Student: The target is a DUF3168 domain-containing protein: MTNLPEVNVRNILKNSKALVSLMDSIRGQSLAIMPIYTFAIPEDYQKNESNPVIRVTPVPKEDAHYADNERFLVDTFVQVDFWINKKDTSGLALMQDLIYQELHKNGYERYQPERSIDPDYTEQIMVTGLFRGRIYNEQS

The starting nanobody, numbered sequentially along its chain, is: EVQLVESGGGLVQTGDSLRLSCAASGSLGSNYLMAWFRQAPGKQRELVARVFSGSGPYYADFAKVRFTISRDTAKQTVYLQMSSLRPEDTAVYYCAVFTSIGAYWGQGTQVTVSS

Tutor: All structures and binding effects here are computed predictions, not laboratory measurements.

Student: The first round makes Y32→V and R50→S in the binder. Y32 in CDR1 grazes target L94, while R50 in CDR2 hydrogen-bonds to the backbone of target S25 and I26 and forms a salt bridge with D88. Is tighter binding predicted?

Tutor: No; predicted binding is far weaker, with no reliable pose. Serine is probably too short to replace arginine's bonds, though either replacement could be responsible.

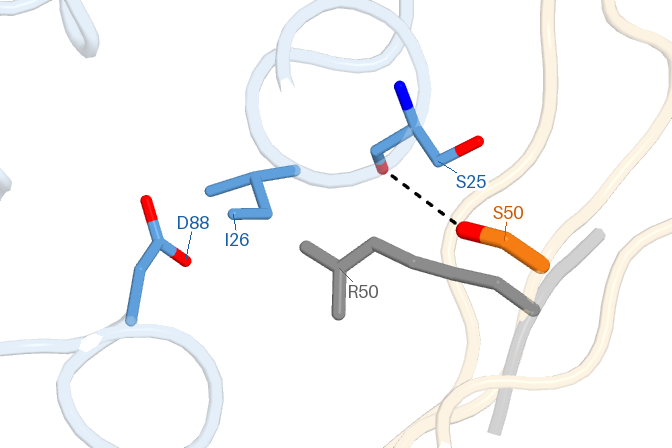
R50→S near target S25, I26 and D88, with the old side chain gray, the new one orange and target residues blue. In every panel, a dashed line is a polar contact in that particular model; the discussion ignores those that don't recur across predictions.

Student: Binder F52 lies against target S90, G91 and L94, and S100 in CDR3 against target D97. Does F52→S with S100→T lose affinity?

Tutor: Yes, much predicted affinity is lost, and the binder's placement is uncertain. Removing the ring may leave a gap against the helix, but that effect isn't isolated.

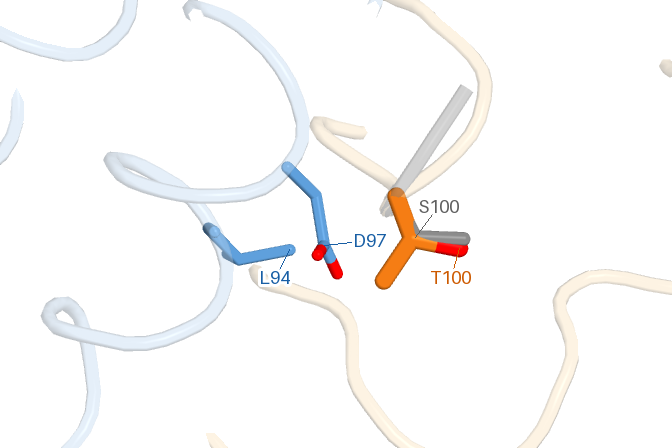
S100→T overlaid on the earlier pose, with target L94 and D97.

Student: Binder Y32 skims target L94, and G102 in CDR3 skims target L98. I'm curious whether Y32→T with G102→P holds the target more firmly.

Tutor: No, far less firmly in the prediction. No convincing complex forms. Both old contacts are marginal, so altered loop shape is a plausible cause.

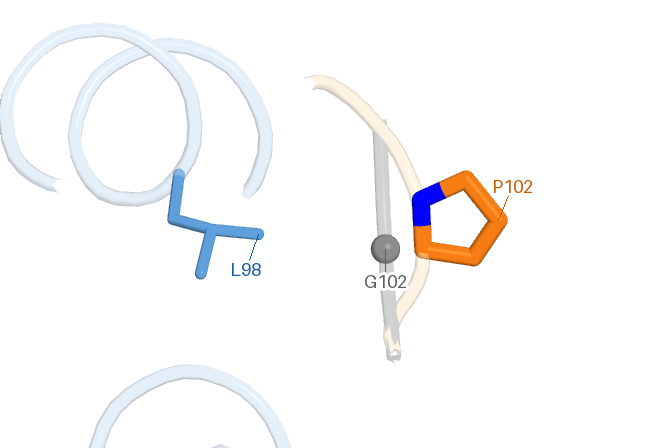
G102→P beside target L98.

Student: F98 in CDR3 rests on target S21 and L22. Does F98→L bind more tightly than the best design so far?

Tutor: No; modelled binding is weaker, so the starting design stays. Leucine reaches the same residues, but perhaps covers this helical surface less well than a flat ring.

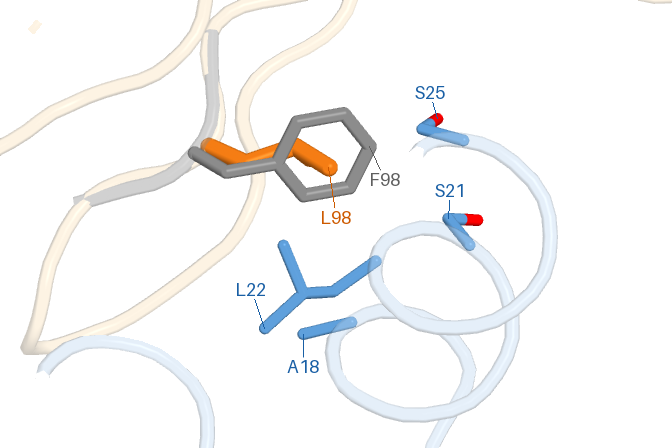
F98→L with target A18, S21, L22 and S25.

Student: Does F52→Y with F98→Y lose affinity? Binder F52 covers target S90, G91 and L94, and F98 covers target S21 and L22.

Tutor: No, it gains predicted affinity, and both replacements carry forward. Y52 keeps target S90 and G91 but leaves L94. Y98 keeps its partners, reaches target S25 and hydrogen-bonds to S21. Hydroxyl-bearing rings may suit these serine-containing patches, though neither earns the credit alone.

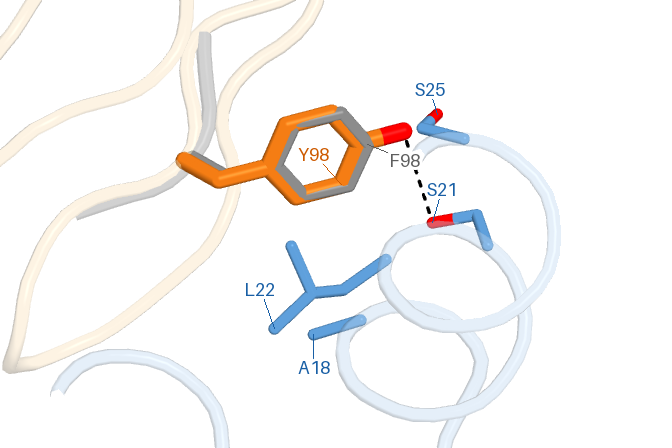
F98→Y with target A18, S21, L22 and S25.

Student: Binder Y98 now bonds to target S21, while T99 brushes target L94 and L98. Would Y98→T with T99→Y leave the target bound more firmly?

Tutor: No, the computed hold is much weaker, without a dependable pose. Threonine probably cannot fill the ring's space, and tyrosine at 99 may crowd the loop.

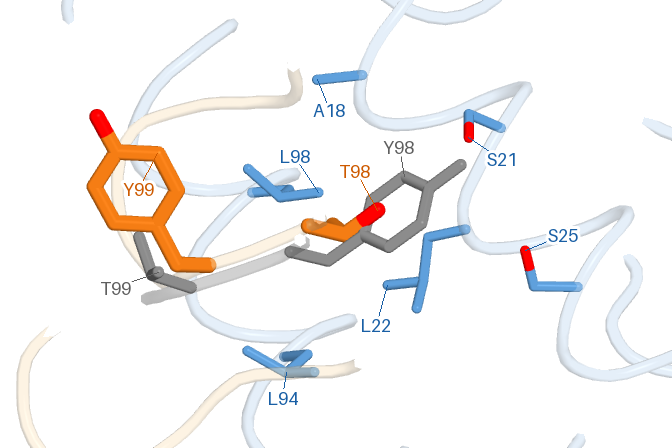
Y98→T and T99→Y with target S21, L22, L94 and L98.

Student: Y58 in CDR2 touches G28 in a target loop. Does Y58→K bind more tightly?

Tutor: Yes, it is predicted to, and becomes the best design so far. K58 keeps G28, lies along target R27 and hydrogen-bonds to its backbone, which may outweigh the like charge of target K87 nearby. Elsewhere, binder L33 meets target S25, binder F37 meets target S21, and binder S100 trades target D97 for a backbone hydrogen bond to Q101. Binder N31 and R50 lose their packing against target L94 and I26, respectively.

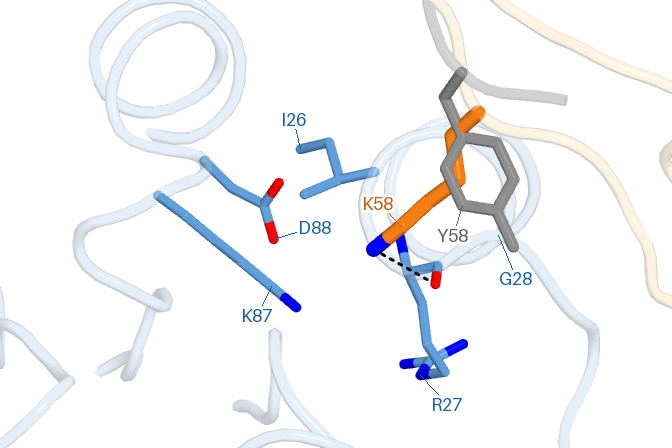
Y58→K with target R27, G28, K87 and D88.

Student: Binder R50 bonds to target S25, I26 and D88, and Y98 to target S21. Does R50→K with Y98→Q lose affinity?

Tutor: Yes, the predicted loss is large, and no clear pose emerges. Lysine keeps the charge but lacks arginine's branched hydrogen-bonding head, and glutamine has no ring. Either could matter.

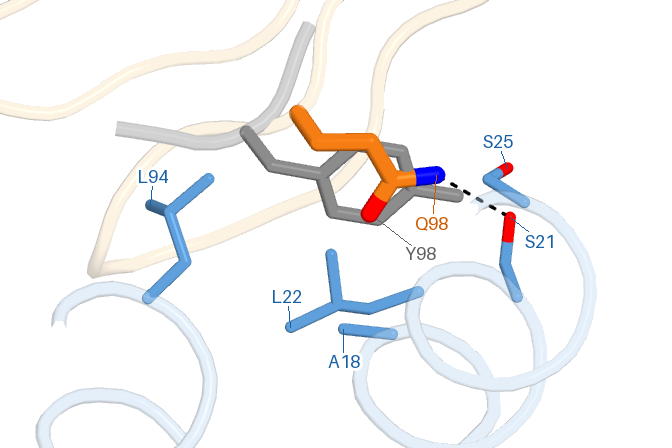
Y98→Q with target S21, L22 and S25.

Student: L33 in CDR1 touches target S25, and binder K58 engages target R27 and G28. I'd appreciate your insight on whether L33→V with K58→Q holds more firmly.

Tutor: No, it is expected to hold far less firmly. With no trustworthy pose, valine's shorter reach and the missing charge are only possible explanations.

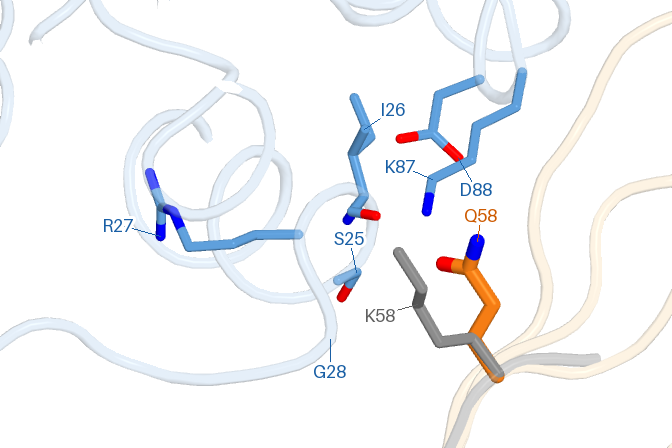
K58→Q overlaid on the earlier pose, with target R27, G28 and D88.

Student: Does L33→P alone, at that same contact with target S25, bind more tightly?

Tutor: No; computed binding is far weaker, and the binder finds no settled position. Proline removes both leucine's reach and a backbone hydrogen-bond donor, so it may disturb the local fold too.

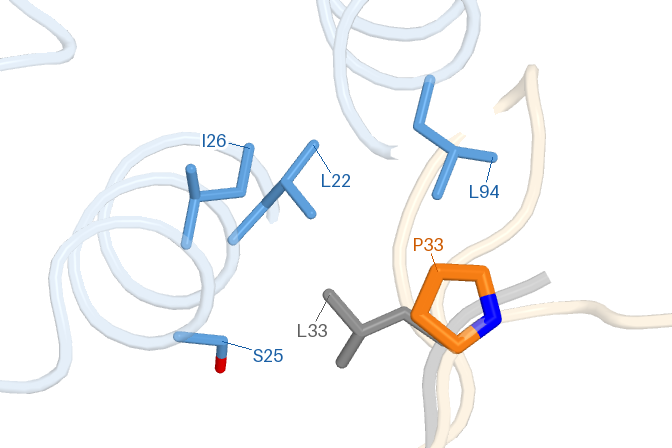
L33→P overlaid on the earlier pose, with target L22, S25, I26 and L94.

Student: Binder N31 now only brushes target S90, A93 and L94, while Y52 sits on target S90 and G91. Does N31→S with Y52→F lose affinity?

Tutor: Yes, predicted affinity falls sharply. Yet S31 brushes the same residues, F52 adds target I26, and binder K58 gains a bond to the I26 backbone and a salt bridge with target D88. These contacts don't explain the loss.

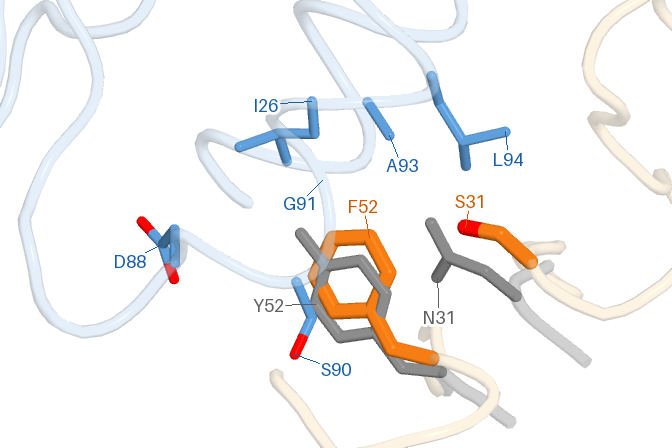
Y52→F and N31→S with target I26, D88, S90, G91 and L94.

Student: I101 in CDR3 just reaches target Q101. I wonder whether I101→L holds the target more firmly.

Tutor: No, about as firmly in the prediction, so I101 stays. Leucine makes the same glancing contact, suggesting that this peripheral site tolerates a similar side chain.

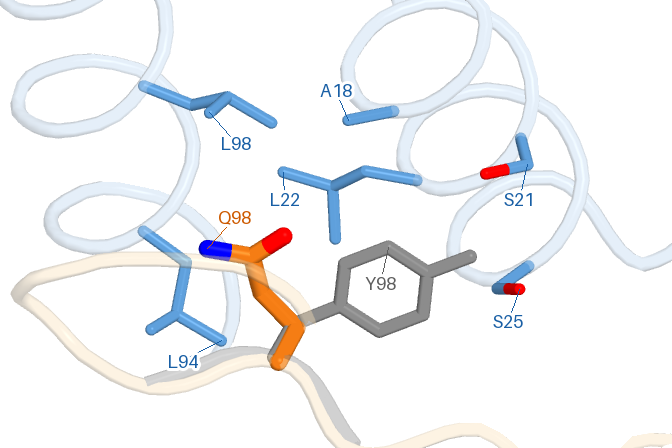
Y98→Q overlaid on the earlier pose, with target S21, L22 and S25.

Student: Let me step back to the round that comes just before I101→L, which pairs S55→M with Y98→Q. S55 in CDR2 hydrogen-bonds to target S90, and Y98 to target S21. Does that variant bind more tightly?

Tutor: No; predicted binding is far weaker, with no reliable pose. Methionine cannot replace serine's hydroxyl, and losing the ring at 98 is again a suspect. The I101→L round then starts from the same unchanged design.

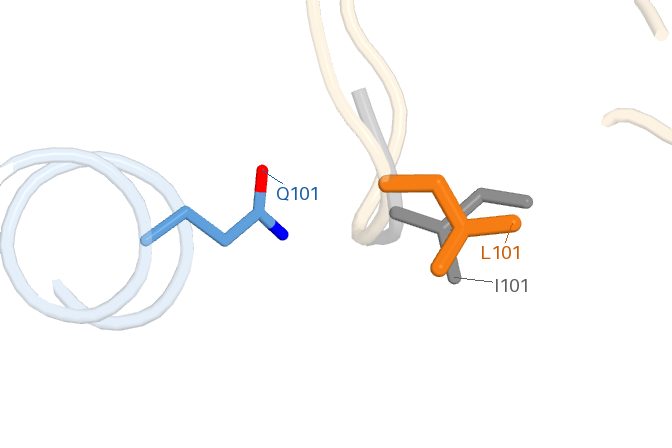
I101→L beside target Q101.

Student: Binder Y52 sits on target S90 and G91, and the S100 backbone bonds to target Q101. Does Y52→H with S100→N lose affinity?

Tutor: Yes, the modelled loss is large. N100 keeps the backbone bond, and H52 hydrogen-bonds to S90 but leaves G91. Binder K58 shifts from target R27 to I26 and D88. The smaller ring may cover the helix poorly, though N100 could contribute.

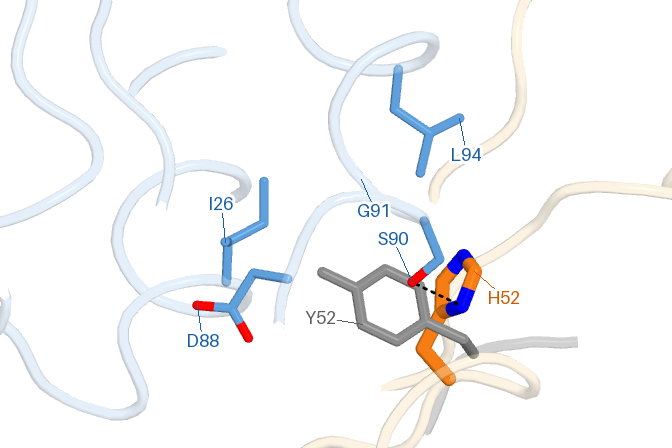
Y52→H with target D88, S90 and G91.

Student: P57 in CDR2 has no lasting target contact, while binder Y98 bonds to target S21 and rests on L22. Does P57→T with Y98→F leave the target bound more firmly?

Tutor: Yes, more firmly by prediction, and both are kept. F98 retains the packing without the hydrogen bond, and T57 stays off the target. Binder N31 and Y52 gain hydrogen bonds to target S90 and D88, respectively. Binder R50 loses its salt bridge, and K58 eases away from target R27 and K87. Removing proline may let CDR2 settle differently, but the two effects aren't separated.

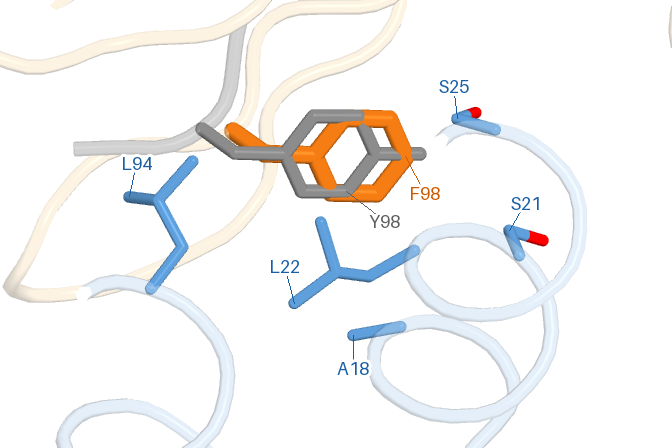
Y98→F with target A18, S21, L22 and S25.

Student: Which design is best overall?

Tutor: The one carrying F52→Y, P57→T and Y58→K, with F98 restored. It is predicted to bind far better than the start: EVQLVESGGGLVQTGDSLRLSCAASGSLGSNYLMAWFRQAPGKQRELVARVYSGSGTKYADFAKVRFTISRDTAKQTVYLQMSSLRPEDTAVYYCAVFTSIGAYWGQGTQVTVSS

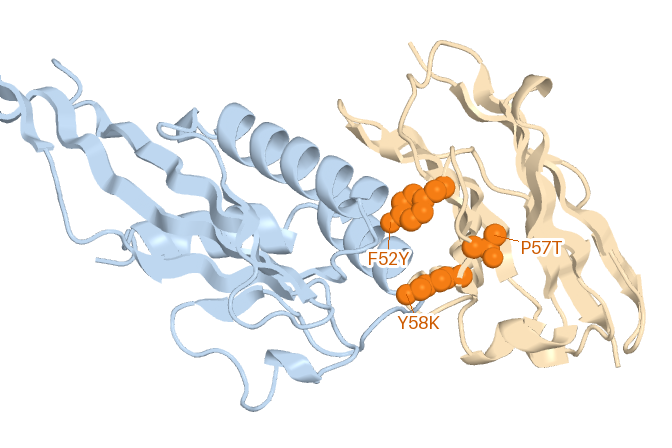
The final complex, with the target pale blue, the binder pale orange and side chains that differ from the start as orange spheres.

Student: What does this target want from a binder?

Tutor: The predictions favor rings on two helical patches: tyrosine at binder 52 against target D88, S90 and G91, and phenylalanine or tyrosine at 98 against target S21 and L22. They favor arginine at 50, bonding to the backbone of target S25 and I26, leucine at 33 against target S25, and lysine at 58 beside target G28. Binder N31 adds hydrogen bonds to target S90, and framework F37, L47 and W105 add packing, while T57 makes no steady contact.

They argue against a nonaromatic residue at 98 and proline at 33. Smaller residues at 32, 50 and 52 also fare badly, though only in paired replacements. Extra contacts alone are no guarantee: both variants that gain a salt bridge from binder K58 to target D88 are predicted to bind far more weakly.